The target was a response regulatory domain-containing protein from the bacterial candidate phyla. Its site was a largely hydrophobic helical surface with acidic edges and an adjoining loop.

Target sequence: MTLDDTTAARSRGAGLVLIADDTFDTRELYAMYLTQHGFAVLTVTDGEAAVETAVESRPDVIVLDFSMPRVDGIVATRRIKEHAQTRHIPVIIFTAFPHQAAQHSALEAGAAVFLTKPCLPEDLEATVRRLLDRRKDGR

Starting 66-residue minibinder: MSLAEQERAMATYIRIFRIARRLLAAVAQGRSRRERRRLEREMRRAATTEAQRRFVEEFIREVAAL

Folding the sequences together gives this model.
Amino acid sequence: MTLDDTTAARSRGAGLVLIADDTFDTRELYAMYLTQHGFAVLTVTDGEAAVETAVESRPDVIVLDFSMPRVDGIVATRRIKEHAQTRHIPVIIFTAFPHQAAQHSALEAGAAVFLTKPCLPEDLEATVRRLLDRRKDGR
Amino acid sequence: MSLAEQERAMATYIRIFRIARRLLAAVAQGRSRRERRRLEREMRRAATTEAQRRFVEEFIREVAAL
């Protein structure tokens, strides 16, 4: 029988998604929606927790709000991309205040996608699925 | 879809989510079937897009299985 932290200890469903957003209603709406659609979801409320959880849990996709206290989405993206164990994980950044400099900075930090709020749950789901399809390369 | 339409759709999702939390609380508190059905109707009335209606019906189905 499985006795440790192998597949029996965790279900990833269609994929494990980490969401970092300090807005309760938005964060939890996305978690509820993605869970309905077969994903396993982890939620955190700031960028430092996002980096820590990414290293610990190795999600398949990371969703970061751009504006978070202390460690923002850009800094969190850079840290995730600097770790050998997490740099392959696609990062979605989204923001209520999109301007060219923010988009440029997000992509320079290594984000795979930059999205503008409001981002509907079905649009987030579609983006997550597209990124998971891109990651399939010989599994 | 225009920005205004996206904003309205997102606001509607948030309203639906808040009603869903009230339904979960009602289930946890053992509230009557009549009150739970009223909250379900409230959620259904709030939804205005096909995606929102699917979200509502799946949620109601999941709660009924608890």

Binder helix 1 lay across target L29, M32 and Y33, reaching D25 on one side and P118, L120 and E122 on the other. Helix 3 covered the edge near target Q36. All structures and outcomes here were computed, with no affinity measurements behind them. Each variant was built on the working design, the best so far, and mutations always refer to the binder.

## Variant 1

Y13D and I14T changed helix 1, where Y13 touched target L29, Y33, L120 and P121 and hydrogen-bonded to E122, and I14 met target D25 and L29. The pair was predicted to be strongly deleterious. No reliable pose emerged, perhaps because hydrophobic cover was lost and a carboxylate introduced near target E122.

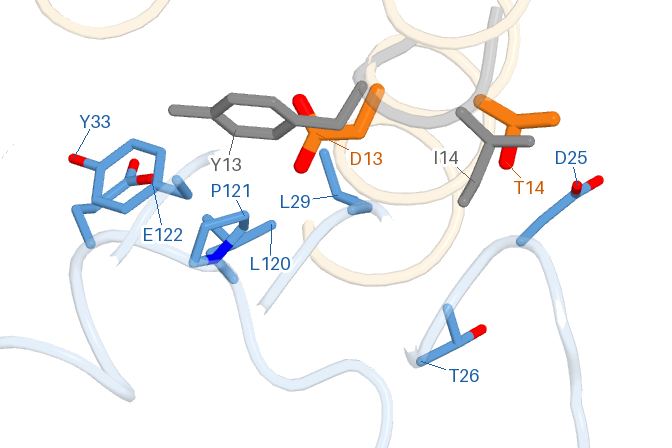
Y13D and I14T on the earlier pose, with old side chains gray, new ones orange, and target residues including L29, Y33 and E122 blue. These views use one predicted model apiece and draw its polar contacts as dashes; the discussion ignores those that don't recur across predictions.

## Variant 2

F17L, R21E and E58V replaced a ring spanning target F24, D25, E28, L29 and M32, an arginine against target F24, and a glutamate against target Q36. The prediction was sharply deleterious, with no settled binding mode. Leucine probably covered less surface, and target D25 and E28 may have repelled the new glutamate.

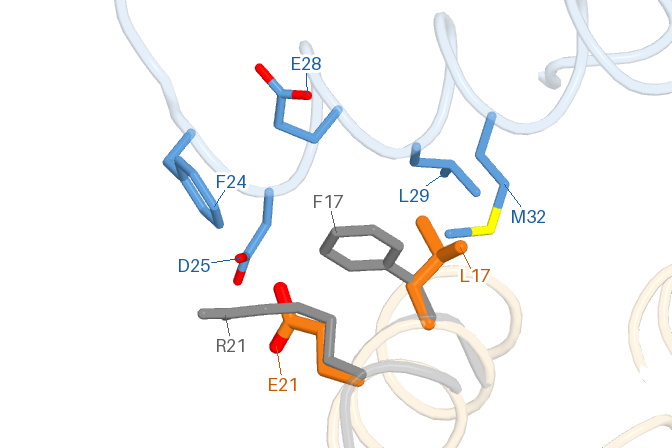
F17L and R21E on the earlier pose, beside target F24, D25 and E28.

## Variant 3

R21V and F59V shortened side chains resting on target F24 and M32, respectively. Together they were predicted to be highly deleterious. The binder could not be placed with confidence; valine's short reach and weak helix preference may both have contributed.

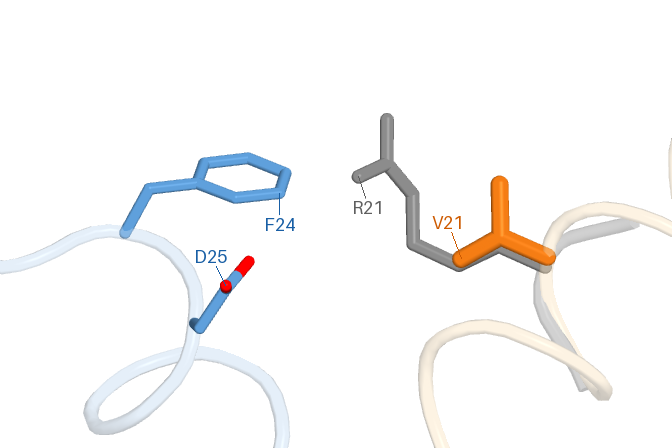
R21V on the earlier pose, near target F24 and D25.

## Variant 4

Q6N altered a residue grazing target P118 and L120, while Y13Q replaced the ring against target L29, Y33 and P121. A large deleterious effect was predicted, and the pose became uncertain. Glutamine can hydrogen-bond, but presumably could not reproduce the ring's packing.

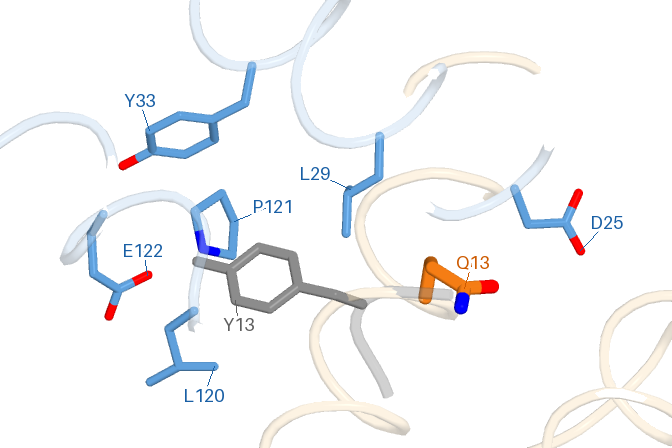
Y13Q among target L29, Y33, P121 and E122.

## Variant 5

L3Y changed a contact with target P118. F55Q replaced a helix 3 residue that lay against target L29, M32, Y33 and Q36, its backbone hydrogen-bonded to Q36. The combination was predicted to be severely deleterious. It gave no dependable pose, plausibly because an amide suited that hydrophobic patch poorly.

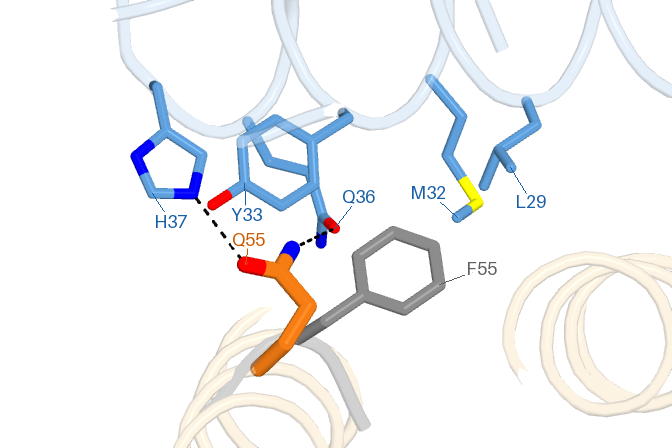
F55Q facing target L29, M32, Y33 and Q36.

## Variant 6

On helix 3, A51H enlarged a residue that scarcely reached target E122, and E58G removed the side chain against target Q36. The predicted effect was neutral, and neither was kept. H51 met target E122, while G58 only brushed Q36 and binder Y13 lost target L120, so gains and losses may have cancelled.

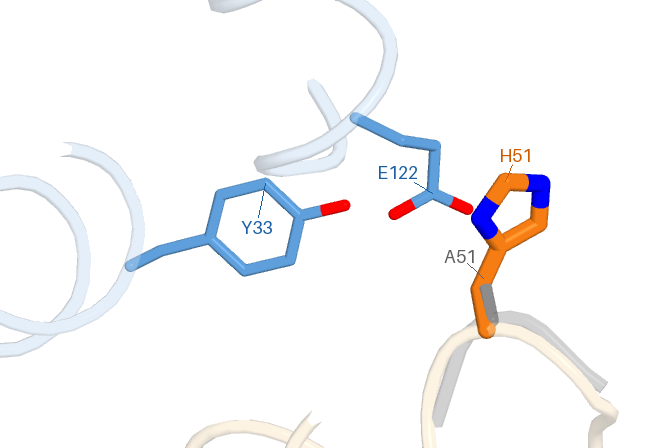
A51H beside target Y33 and E122.

## Variant 7

Q6W, F55Y and E58Q changed residues lying, respectively, near the target's loop, on its L29–Y33 patch and against its Q36. They were predicted to be strongly deleterious, leaving no credible pose. Burying a hydroxyl at position 55 could have been costly, as could the tryptophan's bulk.

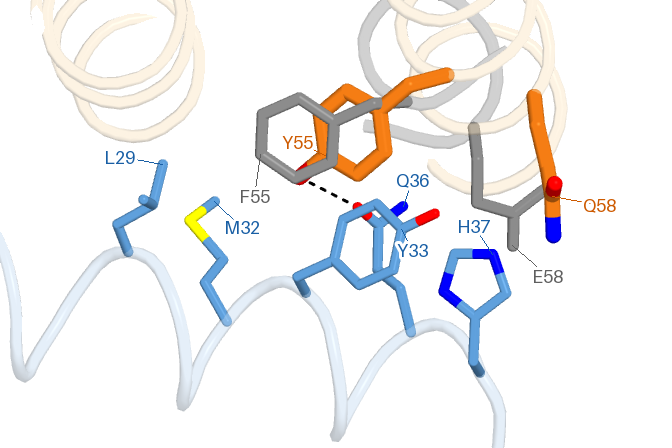
F55Y and E58Q near target M32, Y33 and Q36.

## Variant 8

L3F enlarged the residue on target P118, and Y13M replaced the tyrosine reaching target Y33 and E122. Here the prediction was heavily deleterious. The complex was poorly defined, suggesting that a flexible hydrophobic chain could not replace the ring, although L3F was not tested alone.

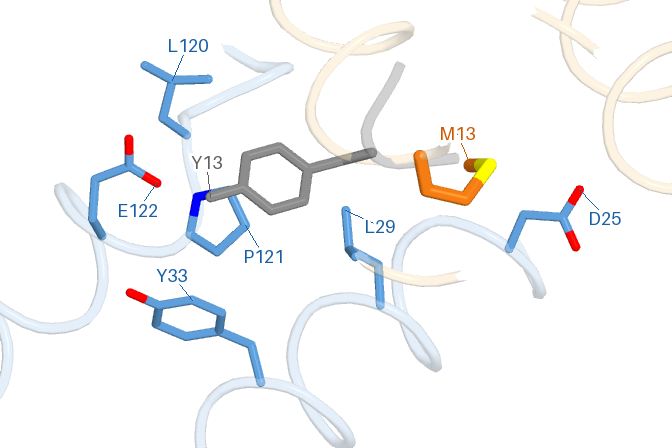
Y13M among target L29, Y33 and P121.

## Variant 9

A9E and Y13N changed helix 1 neighbors that both touched target L120. The pair was predicted to be very deleterious, and no trustworthy pose remained. A charge beside that leucine and a short amide replacing the ring probably undermined hydrophobic packing.

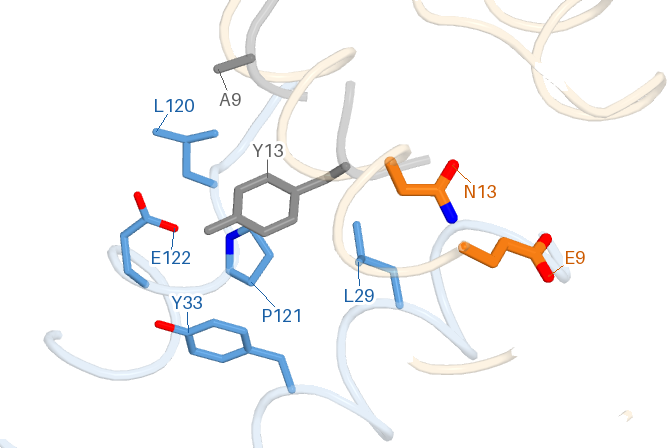
A9E and Y13N near target L120, P121 and E122.

## Variant 10

E7L replaced a glutamate on target P118, and F55Q again removed the ring on target M32 and Y33. A strongly deleterious result was predicted, without a clear pose. Sharing F55Q with variant 5 made that mutation the likelier cause.

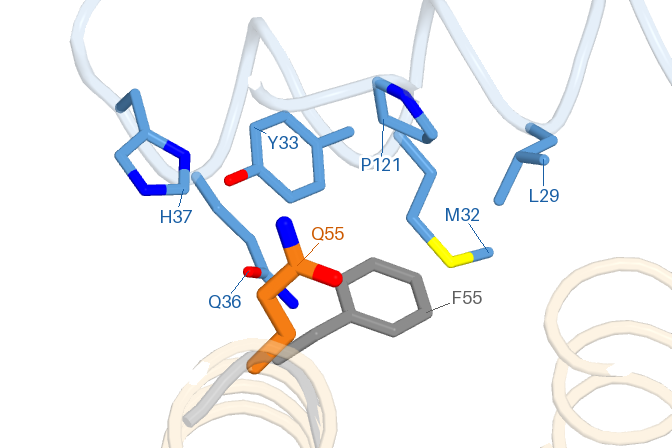
F55Q on the earlier pose, facing target M32, Y33 and Q36.

## Variant 11

F17I replaced the ring stretching from target F24 to M32, and E58R reversed the charge beside target Q36. These were predicted to be highly deleterious. I17 kept target D25, L29 and M32 but lost F24 and E28, and binder Y13 lost target Y33. New bonds, from R58 to the target Q36 backbone and a salt bridge from R21 to target E28, apparently could not repay the lost packing.

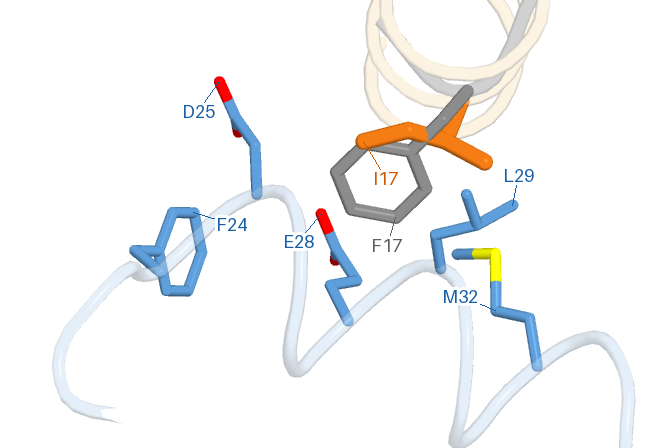
F17I against target F24, D25, E28, L29 and M32.

## Variant 12

I14L reshaped the residue on target D25 and L29, and F59A trimmed the ring on target M32. The pair was predicted to be beneficial and entered the working design. L14 kept the same partners, A59 merely skimmed target Q36, Y13 lost target L120, and F55 lost its backbone hydrogen bond. These contacts did not explain the gain, though leucine and alanine both favor helices.

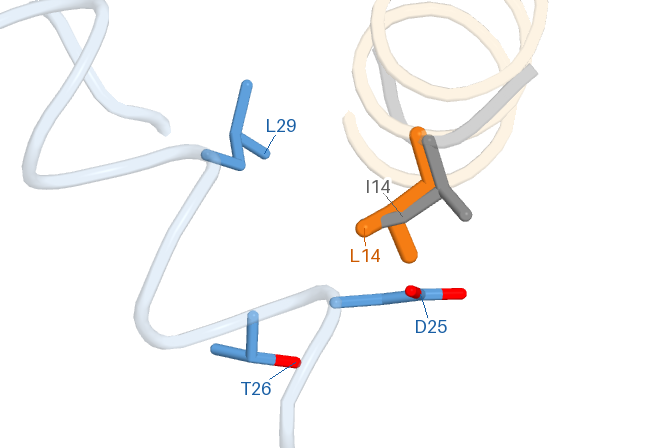
I14L beside target D25, T26 and L29.

## Variant 13

L3F altered the contact with target P118, while Y13L and F55L replaced both rings on target L29 and Y33. The set was predicted to be severely deleterious. No convincing pose formed, hinting that this patch needed aromatic shape as well as hydrophobicity.

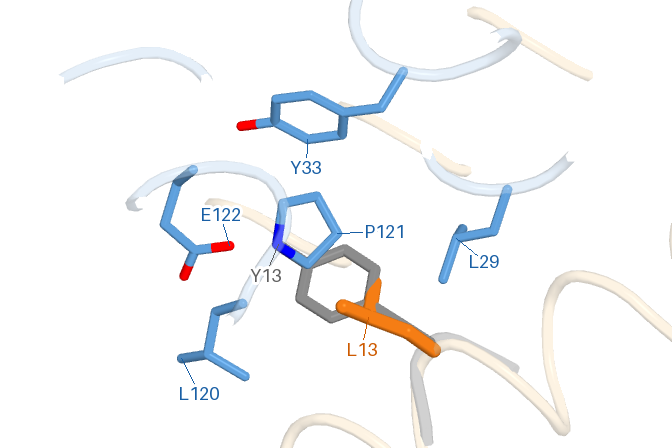
Y13L on the earlier pose, among target L29, Y33 and P121.

## Variant 14

Q6R, L24F and A51H changed peripheral residues: Q6 grazed target P118 and L120, L24 had no steady partner, and A51 hardly met target E122. The prediction was beneficial, and all three were carried forward. R6 stayed marginal, binder F24 reached target M1, and H51 rested on target E122. Added packing at the rim may have helped, but no mutation was isolated.

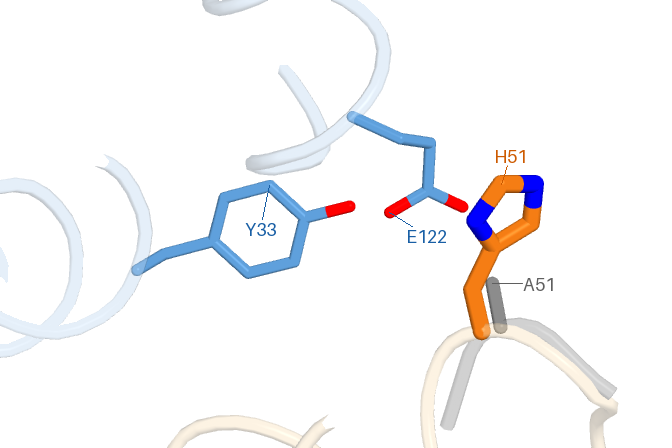
A51H next to target Y33 and E122.

## Variant 15

F17M, R21K and E58R replaced the ring on the target's F24–M32 stretch, an arginine touching target F24 and now salt-bridged to D25, and the contact with target Q36. They were predicted to be strongly deleterious. The binder shifted, placing M17 and K21 on the target's P118–L120 loop, while R58 bonded to target D22 and T23 near the like-charged K117. Losing the ring may have unseated the original pose.

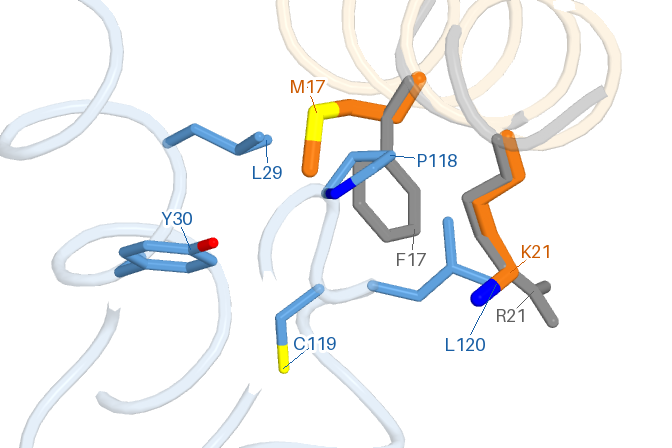
F17M and K21 from R21K near target P118, C119 and L120, with the old binder laid onto the new pose.

## Variant 16

A9P changed the alanine on target L120, and E62I a helix 3 residue touching target M1. The predicted effect was very deleterious, with the binder's placement unresolved. Proline, lacking a backbone NH, probably disrupted helix 1.

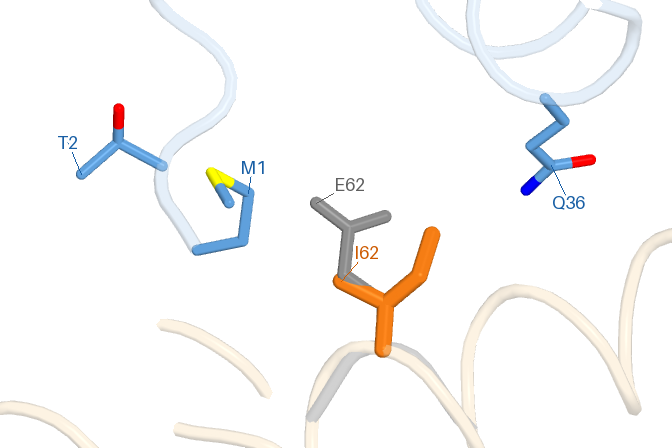
E62I on the earlier pose, near target M1, T2 and Q36.

## Variant 17

L3M, Y13W and F24D changed residues touching, respectively, the target's P118, its surface around Y33 and E122, and its M1. This combination was predicted to be sharply deleterious. W13 kept the tyrosine's partners and hydrogen bond, but M3 only skimmed the loop, D24 had no steady contact, and binder M10 and L14 lost target L29. The larger ring may have lifted helix 1, though the other mutations could share responsibility.

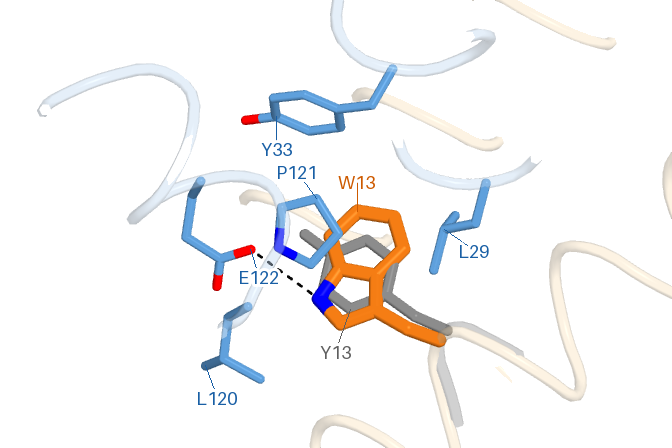
Y13W among target L29, Y33, P121 and E122.

## Variant 18

E58G removed the side chain on target Q36, and R61A shortened a helix 3 residue without a steady partner. The pair was predicted to be beneficial and joined the working design. G58 barely reached target Q36 and A61 stayed clear, so contacts left the gain unexplained.

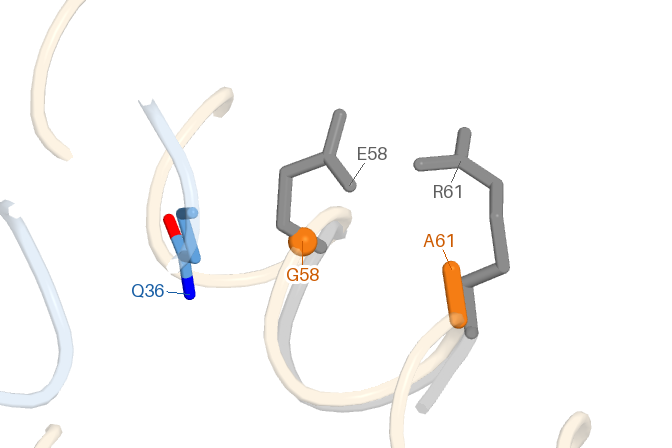
E58G and R61A near target Q36.

## Variant 19

E7R reversed the charge against target P118, and Y13F removed the hydroxyl bonded to target E122. The pair was predicted to be neutral and was not adopted. R7 still touched target P118, and F13 kept target L29, Y33 and P121 while losing E122. The ring thus seemed to matter more than its hydrogen bond.

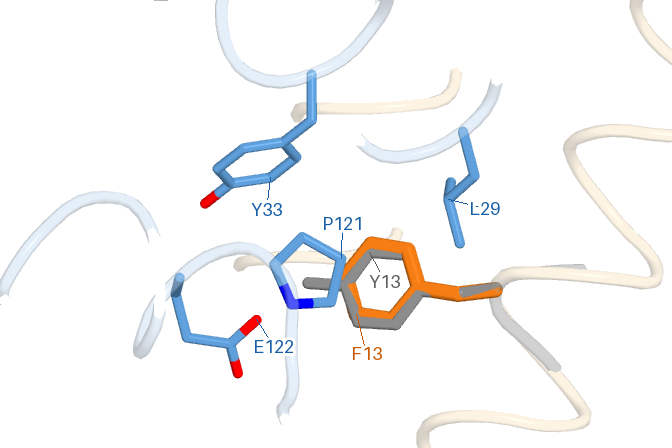
Y13F beside target L29, Y33, P121 and E122.

## What the predictions favored

The best design was variant 18, carrying Q6R, I14L, L24F, A51H, E58G, F59A and R61A, and its predicted binding was far better than the start's.

Final sequence: MSLAERERAMATYLRIFRIARRLFAAVAQGRSRRERRRLEREMRRAATTEHQRRFVEGAIAEVAAL

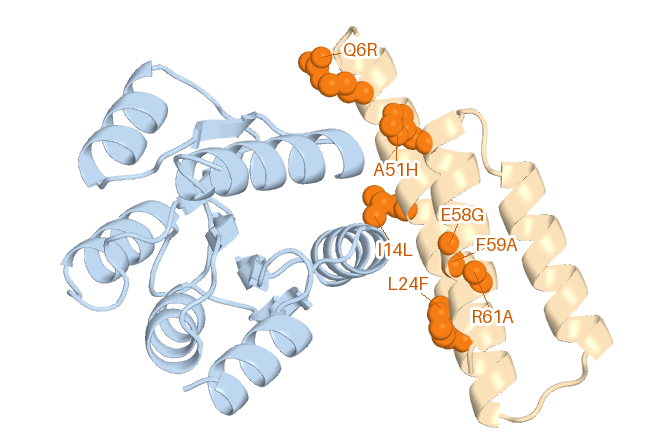
The final complex, with the target pale blue, the binder pale orange and mutated side chains as orange spheres.

The predictions favored an aromatic core over target L29, M32 and Y33: tyrosine or phenylalanine at binder position 13, and phenylalanine at 17 and 55. Around it, binder M10 and L14 covered target L29, binder L3 and A9 met the target's loop, and R18 and R21 supplied positive charge near target D25. At the rim, H51 touched target E122, and binder F24 finally rested on target M32. Small residues suited positions 58, 59 and 61.

Because mutations always came in groups, these preferences remained inferences. The predictions argued against non-aromatic replacements at 13, 17 or 55, even hydrophobic ones, and more tentatively against tryptophan at 13, tyrosine at 55, replacing R21, or proline within helix 1.